A tryptophan on one of the target's helices formed the landmark of this site, with leucine and phenylalanine side chains of the binder gathered around its ring. The target was diacylglyceryl transferase from Alphaproteobacteria, possibly a single domain of it, and the starting design was a three-helix minibinder of 76 residues.

Target sequence: MALPVQNEFEEIDNPLDVVEHMAVQNKWVFDRNSENEINLAFQGQWGDYHLTVSWRDQIETLHLTCALELRVPANRRQEMQALLNLINEQLWIGHFEMWDQEGQIAYRYGLLLAAVEGASLEQCQSMIEIAVDACDRFYPACQYVIWAGKTAKDAAEAALFETAGTA

Starting binder: LKKDSSFKETPETAEILDSVAAALLEDEENILERLANLAEHAETTENPGKFMAFLRAAIRLSGDPEVRRKLEEILQ

A model of the two together, with the target as the first chain:
């Protein structure tokens, strides 16, 4: 009988406690602002990335968003939408989206924990590393569209084929 | 709290910014329209450090005095 080890249900294991423990262990800047939300700041290649990790116990899901510090001008938003679709074709985990209210670009990912015993340290670490790596990889494509006025295809080509080692 | 959000250039990011700046400058047919769009973008940029680094790269790479002058106006 390989069912639950023991009375872990009497102490509610919040997977954000694992995330918080990892943040302390790695000396990351964080703010646990509620039982169900932790905010993290990472020094990425392009500055600080701000992650919000939330726990939604009704659907047993850890939800991660990472907002980029870029604002897409109104006249570039249609091209940015095309770029994000091309970027998302390259992603197996998570996706980028644009919040149309402000032209904010964010990475989003959900880790379902249903039918498992919470989140391991390794799952939480991988989730965060994958998000940061995606932001590092695809930030330049956004710069090509926003700052250089390039098409989505040209920007994705530059970021997908030439930034796979940054030089 | 969010941060020390100041941008710290590395050799890798500087090379990428040079590439983005070169891409801006290659479109000679539309360069004036692009510069006008950049000036508008500068008014709403919330994290100017990366954008200023990009503008400095574009200024350094520009061979056209008029384009360089317009880029310098945006930077101030």
């Amino acid at each position: 009988m390989a069912l639950p080890v023991q009375n872990e249900f009497e102490e509610i294991d919040n997977p954000l406690d694992v995330v918080e423990h990892m943040a302390v262990q790695n000396k990351w800047v964080f703010d646990r602002n509620s039982e169900n939300e932790i905010n993290l700041a990472f020094q990425g290649q392009w500055g600080d990335y701000h992650l919000t990790v939330s726990w939604r116990d009704q659907i047993e899901t850890l939800h991660l968003t990472c907002a980029l510090e870029l604002r897409v001008p109104a006249n570039r938003r249609q091209e940015m939408q095309a770029l994000l679709n091309l970027i998302n074709e390259q992603l197996w985990i998570g996706h980028f989206e644009m919040w149309d209210q402000e032209g904010q670009i964010a990475y989003r990912y959900g880790l379902l924990l249903a039918a498992v015993e919470g989140a391991s340290l390794e799952q939480c670490q991988s989730m965060i590393e994958i998000a940061v790596d995606a932001c590092d990889r695809f930030y330049p494509a956004c710069q090509y569209v926003i700052w250089a006025g390039k098409t989505a295809k040209d920007a994705a080509e530059a970021a997908l084929f030439e930034t796979a080692g940054t030089a | 709290l969010k941060k020390d959000s100041s941008f710290k250039e590395t050799p890798e990011t500087a090379e990428i910014l040079d590439s983005v700046a070169a891409a801006l400058l290659e479109d000679e047919e539309n360069i004036l329209e692009r510069l006008a769009n950049l000036a508008e973008h500068a008014e709403t940029t919330e994290n100017p450090g990366k954008f200023m680094a990009f503008l400095r790269a574009a200024i350094r790479l520009s061979g056209d005095p008029e384009v360089r002058r317009k880029l310098e106006e945006i930077l101030q």

All structures and outcomes here were predicted by a model rather than measured, and real binding may differ. Each round began from the parent sequence, the best design up to that point. Residues belong to the binder unless marked as the target's.

## Round 1: Phe54→Asn

Phe54, on helix 3, rested against target Trp147. The predicted grip of the Phe54→Asn variant loosened sharply, and the parent sequence was kept. The model could no longer place the binder reliably. A small polar amide was probably a poor substitute for a phenyl ring in covering the broad face of a tryptophan.

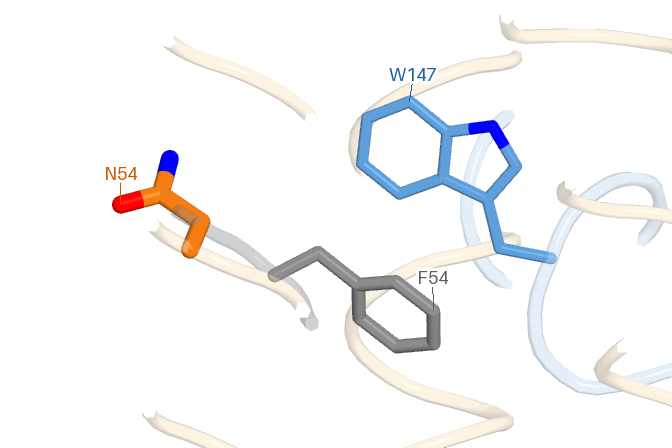
Phe54→Asn, overlaid on the parent's pose beside target Trp147, with the old side chain in gray, the new one in orange and the target in blue. Dashes in these pictures mark polar contacts in a single prediction; a bond that most other predictions lack is treated as absent in the text.

## Round 2: Asn37→Gly, Lys50→Arg, Phe54→His

Asn37, on helix 2, grazed target Asn75. On helix 3, Lys50 lay against target Trp46 and Tyr139, hydrogen-bonded to that tryptophan's backbone and formed a salt bridge with target Glu69, while Phe54 met target Trp147.

The modelled affinity of this variant trailed far behind the parent's, and it was discarded. No dependable pose emerged. Histidine is aromatic but more polar than phenylalanine, so it may have repeated the problem of round 1, although the other mutations could also have contributed.

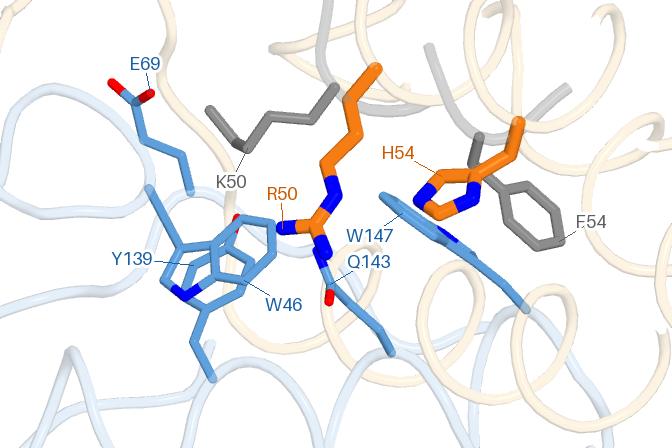
Lys50→Arg and Phe54→His, overlaid on the parent's pose near target Trp46, Glu69, Tyr139 and Trp147.

## Round 3: Lys3→Ser, Glu15→Ile, Phe54→Arg

Lys3 in the opening loop and Glu15 on helix 1 had no lasting target contacts, whereas Phe54 touched target Trp147. Following these mutations, the complex showed severely impaired binding in the model, and the parent stayed. The binder's placement was uncertain. Every variant with a more polar residue at position 54 had now fared badly, suggesting a need for hydrophobic surface there, though only round 1 tested that position alone.

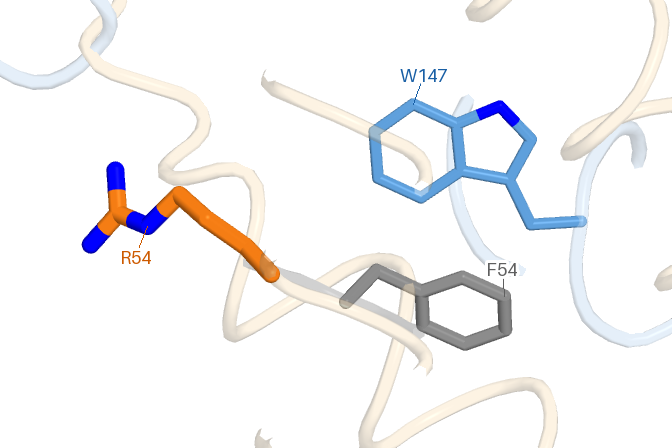
Phe54→Arg, overlaid on the parent's pose beside target Trp147.

## Round 4: Asp4→Tyr, Phe7→Tyr, Val20→Leu

In the opening loop, Asp4 had no regular partner and Phe7 leaned on target Trp46. Val20, on helix 1, sat against target Gln143 and Tyr144. The variant's computed grip slackened greatly, and it was dropped.

Leu20 kept valine's partners, but Tyr7 lost hold of the target and Tyr4 only brushed target Asp48. Elsewhere, His41 gained packing with target Ile146, while Asn47 and Lys50 lost theirs with target Glu69 and Tyr139, respectively. Either the new hydroxyl at position 7 or the bulkier leucine may have disturbed the fit.

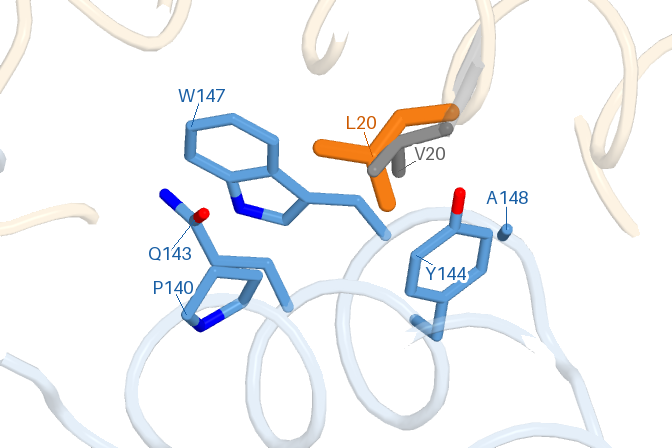
Val20→Leu among target Pro140, Gln143, Tyr144, Trp147 and Ala148.

## Round 5: Lys3→Asp, Asp4→Trp, Glu12→Lys

Loop residues Lys3 and Asp4 made no persistent contact, and Glu12 on helix 1 just reached target Gln45. The expected affinity roughly equalled that of the parent sequence, which was retained. Asp3 and Trp4 found no stable partners, and Lys12 skimmed target Gln45 and Thr166. These positions were probably too peripheral for even charge reversals to matter much.

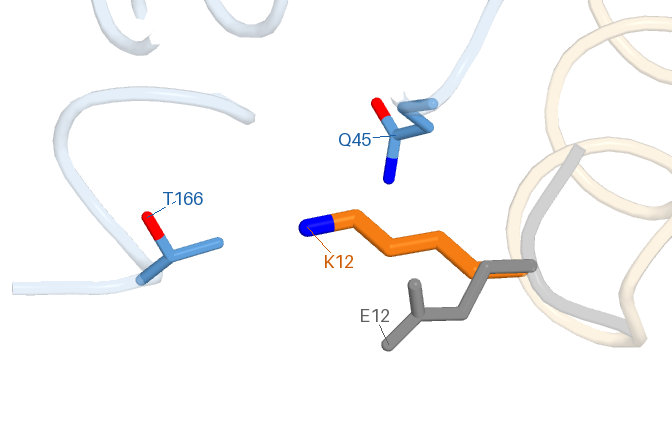
Glu12→Lys near target Gln45 and Thr166.

## Round 6: Glu15→Pro

Glu15 lay within helix 1 without steadily engaging the target. Following Glu15→Pro, predicted binding was heavily impaired, and the mutation was rejected. Pro15 made no lasting contact either, yet the binder's pose shifted. Proline lacks the backbone hydrogen-bond donor that a helix needs, so it likely distorted the segment carrying Thr13, Ile16 and Leu17 to target Trp46.

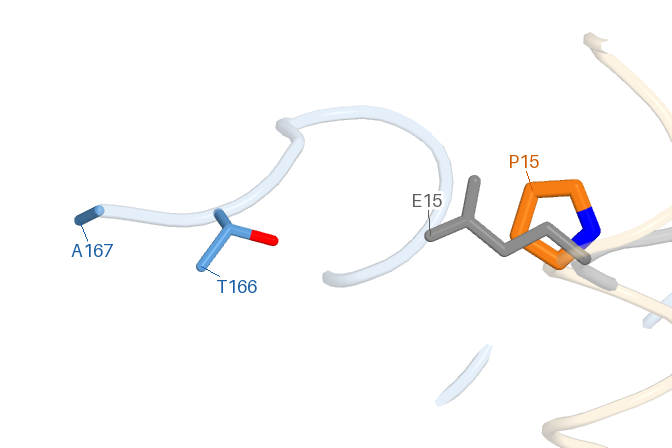
Glu15→Pro, shown with target Thr166 and Ala167.

## Round 7: Thr13→Met

Thr13, on helix 1, nestled against target Gln45 and Trp46. The modelled grip of the Thr13→Met variant weakened drastically, so threonine stayed. With no trustworthy pose, the new contacts could not be read. The space beside this target loop may have suited a short side chain and been too tight for methionine.

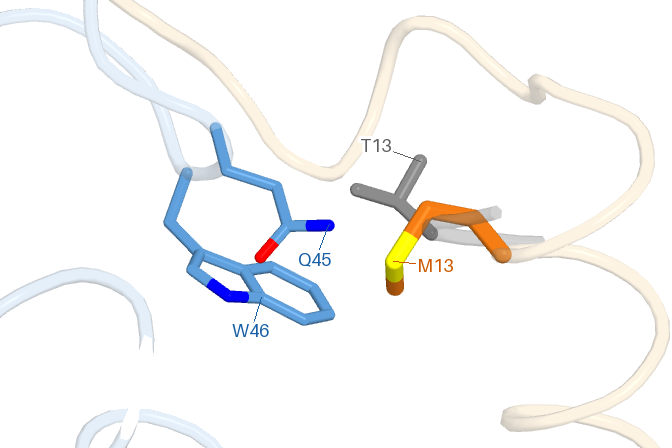
Thr13→Met, overlaid on the parent's pose beside target Gln45 and Trp46.

## Round 8: Lys2→Ser

Lys2, in the opening loop, made glancing contact with target His50. The affinity predicted for Lys2→Ser was about level with the parent's, and the mutation was not carried forward. Ser2 had no steady partner, suggesting that the lysine's light touch had contributed little.

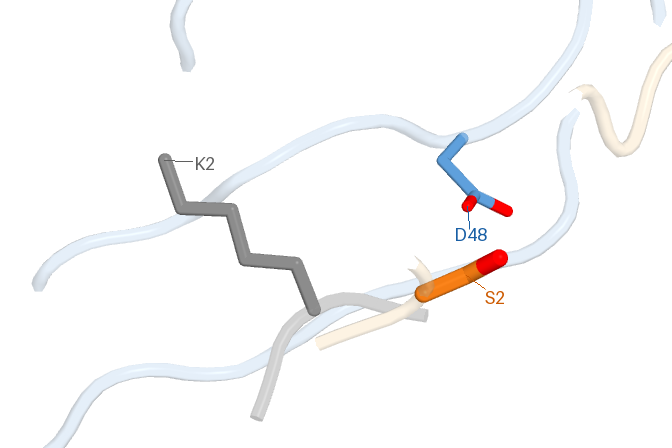
Lys2→Ser near target Asp48, with the parent binder overlaid on the new pose.

## Round 9: Ile16→Leu, Ala23→Arg, Glu46→Arg

On helix 1, Ile16 contacted target Trp46 and Pro140, while Ala23 met target Tyr144 and Lys150 and hydrogen-bonded to the latter through its backbone. Glu46, in the loop before helix 3, formed a salt bridge with target Arg71. Following these mutations, computed binding deteriorated markedly, and the parent stood.

Leu16 added target Tyr144 and Arg23 kept alanine's contacts, but Arg46 merely grazed target Glu102. The pose shifted: Lys50 reached target Trp147, Phe7 and Leu17 left target Trp46, and Thr13 left target Gln45. Placing arginines near positive target residues may have encouraged the shift, but no single cause was isolated.

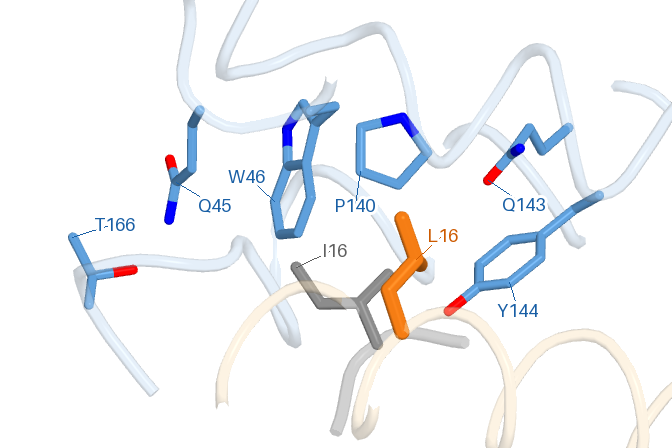
Ile16→Leu among target residues including Trp46, Pro140 and Tyr144.

## Round 10: Glu15→Ala, Ser19→Trp, Ala23→Ile

Along helix 1, Glu15 had no regular partner, Ser19 brushed target Tyr144, and Ala23 sat against target Tyr144 and Lys150. The variant's expected grip loosened greatly, and it was set aside. The model settled on no clear pose. Two larger side chains a helical turn apart could have crowded target Tyr144.

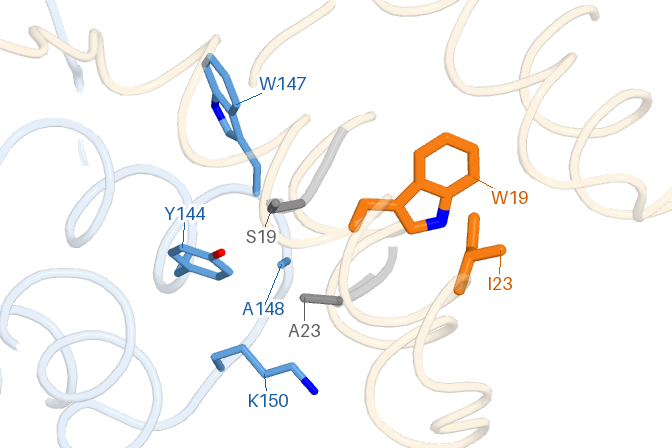
Ala23→Ile and Ser19→Trp, overlaid on the parent's pose near target Tyr144, Trp147, Ala148 and Lys150.

## Round 11: Lys2→Ser, Asn47→Tyr, Phe51→Asp

Lys2 lightly touched target His50, loop residue Asn47 packed against and hydrogen-bonded to target Glu69, and Phe51 on helix 3 rested on target Trp147. The computed affinity fell far short of the parent's, and none of the mutations was kept.

Ser2 and Tyr47 held no stable contacts, and Asp51 scarcely reached target Gln143 and Trp147. His41 traded its hydrogen bond to target Trp147 for packing and a backbone hydrogen bond with target Arg71. Since Lys2→Ser alone had been neutral, the likelier causes were the lost Asn47 bond and a carboxylate replacing a hydrophobic ring.

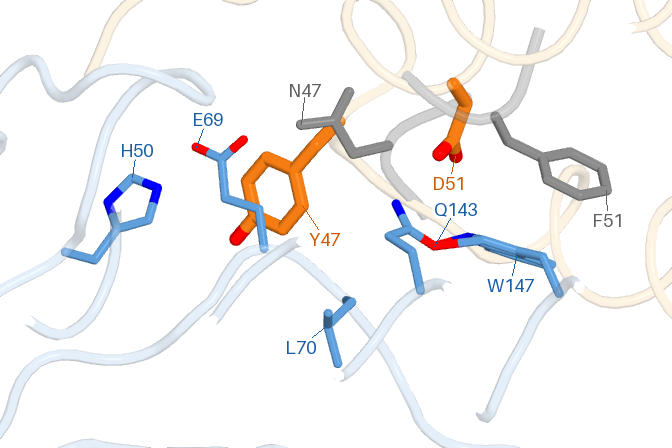
Asn47→Tyr and Phe51→Asp near target residues including Glu69, Gln143 and Trp147.

## Round 12: Glu15→Tyr, Arg34→Tyr, Phe51→Leu

Glu15 lacked a steady contact, Arg34 on helix 2 lay against target Gly149 and hydrogen-bonded to its backbone, and Phe51 met target Trp147. Following these mutations, the complex showed much poorer predicted binding, leaving the parent in place. No reliable pose was available to explain the result. Losing the ring at position 51, as in round 11, was one plausible contributor.

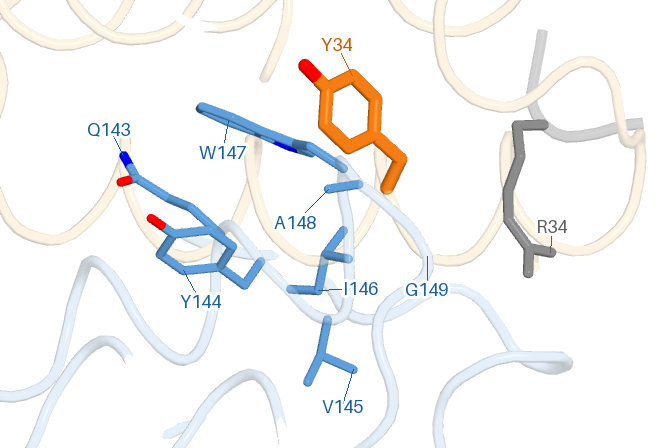
Arg34→Tyr, overlaid on the parent's pose beside the target stretch from Gln143 to Gly149.

## Round 13: Phe7→Gln, Glu15→Gln, Val20→Ala

Loop residue Phe7 touched target Trp46. On helix 1, Glu15 had no fixed partner and Val20 met target Gln143 and Tyr144. The variant's modelled grip became far looser, and it was discarded. Its position on the target was unresolved. Removing hydrophobic surface at both positions 7 and 20 was a likely cause, though their effects could not be separated.

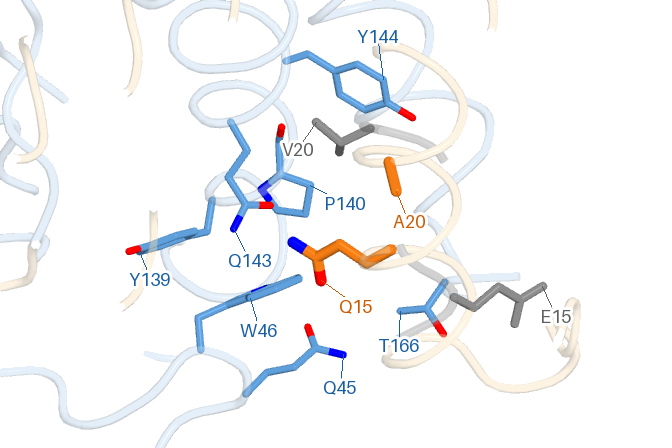
Val20→Ala and Glu15→Gln, overlaid on the parent's pose near target Trp46, Pro140, Gln143 and Tyr144.

## Round 14: His41→Tyr

His41, on helix 2, leaned on target Pro73 and hydrogen-bonded to target Trp147. The predicted affinity conferred by His41→Tyr exceeded the parent's, and this variant became the parent sequence.

Tyr41 gave up the hydrogen bond but lay against target Pro73, Ile146 and Trp147. Its larger ring probably covered this nonpolar patch well enough to outweigh the lost polar interaction.

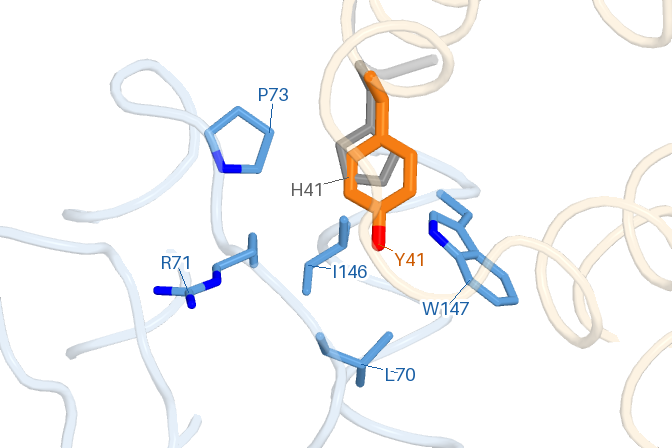
His41→Tyr among target Leu70, Arg71, Pro73, Ile146 and Trp147.

## Round 15: Arg34→Asn, Lys50→Leu, Met52→Ala

In the new parent, Arg34 on helix 2 hydrogen-bonded to the backbone of target Ala148 and Gly149 but sat near the like charge of target Lys150. On helix 3, Lys50 still engaged target Trp46, Tyr139 and Glu69, and Met52 had no lasting target contact. Following these mutations, the complex showed improved binding in the model, and all three entered the parent sequence.

Leu50 lost lysine's salt bridge and hydrogen bond but packed against target Trp46, Tyr139 and Trp147. Asn34 only skimmed target Ala148 and Gly149, and Ala52 stayed unengaged. Ser6 and Glu46 gained packing with target Asp48 and Arg71, respectively, while Tyr41 left target Pro73. Asn47 now supplied a hydrogen bond to the backbone of target Trp46. A hydrophobic link between the tryptophans and reduced repulsion near target Lys150 may both have helped, but neither was tested alone.

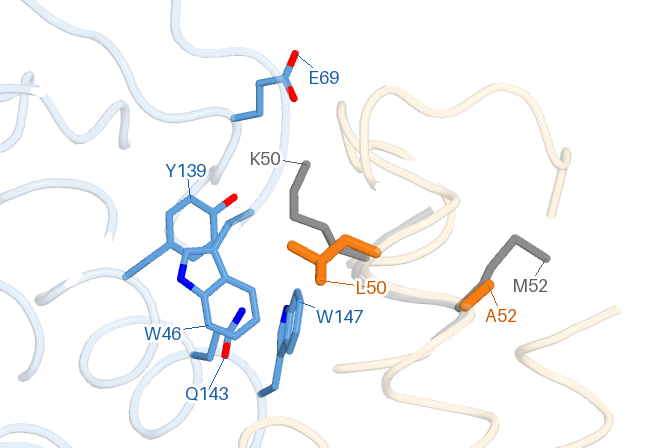
Lys50→Leu and Met52→Ala, shown with target Trp46, Glu69, Tyr139, Gln143 and Trp147.

## Round 16: Leu17→Ser, Glu46→Gln, Asn47→Arg

Leu17, on helix 1, rested on target Trp46. In the loop before helix 3, Glu46 paired with target Arg71, and Asn47 hydrogen-bonded to target Glu69 and the backbone of target Trp46. The variant's predicted grip loosened severely, and the parent was retained. No convincing pose remained. Serine may have weakened the hydrophobic cluster, and arginine may have been too long to reproduce asparagine's bonds.

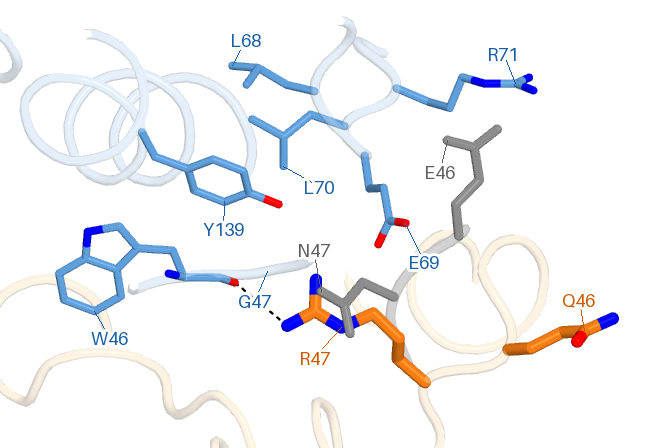
Asn47→Arg and Glu46→Gln, overlaid on the parent's pose near target Trp46, Glu69 and Arg71.

## Round 17: Glu46→Phe

Loop residue Glu46 lay along target Arg71 and formed a salt bridge with it. The computed affinity of Glu46→Phe approximately matched the parent's, so glutamate stayed. Phe46 spread over target Glu69, Leu70, Arg71 and Gln104, while Tyr41 picked up target Arg71 and Pro73. The added packing apparently just offset the lost salt bridge.

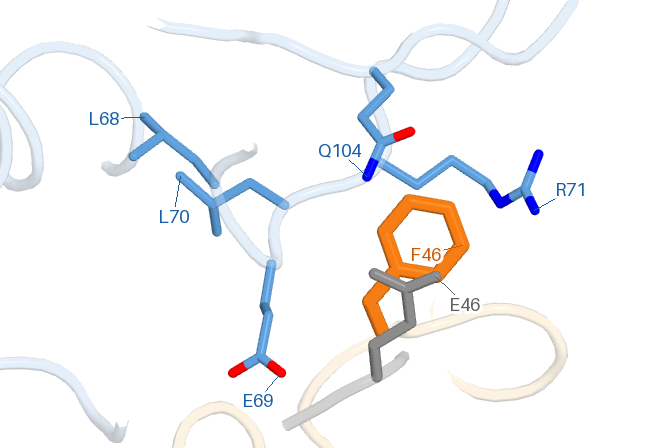
Glu46→Phe among target Leu68, Glu69, Leu70, Arg71 and Gln104.

## The design and its interface

The best design came from round 15 and carried Arg34→Asn, His41→Tyr, Lys50→Leu and Met52→Ala. Its predicted binding was far better than the starting design's, and its interface was modelled with confidence.

Final binder: LKKDSSFKETPETAEILDSVAAALLEDEENILENLANLAEYAETTENPGLFAAFLRAAIRLSGDPEVRRKLEEILQ

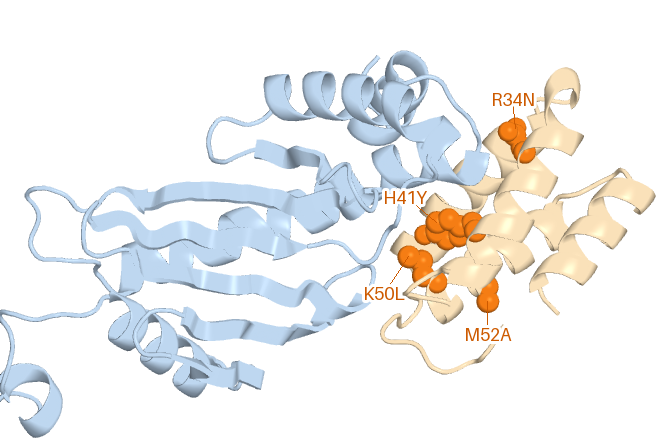
The whole final complex, with the target in pale blue, the binder in pale orange and the mutated side chains as orange spheres.

The predictions favored hydrophobic cover for the site's two tryptophans. Target Trp147 was enclosed by Leu38 and the aromatic Tyr41, Phe51 and Phe54, and target Trp46 by Phe7, the compact Thr13, Ile16 and Leu17, with Leu50 touching both. Single mutations supported tyrosine at 41, phenylalanine at 54 and threonine at 13 most directly. Combined mutations more tentatively favored valine at 20 and alanine at 23, against target Tyr144.

Around that core, the favored design placed hydrogen-bonding Ser6 and Asn47 at target Glu69, Asn37 at target Asn75, and acidic Glu26 and Glu46 at target Lys150 and Arg71, respectively, although phenylalanine served about equally at 46. Positions 2, 3, 4 and 12 appeared tolerant of change. The predictions disfavored proline within helix 1, extra bulk where short side chains met the target, and polar replacements for the hydrophobic residues around either tryptophan.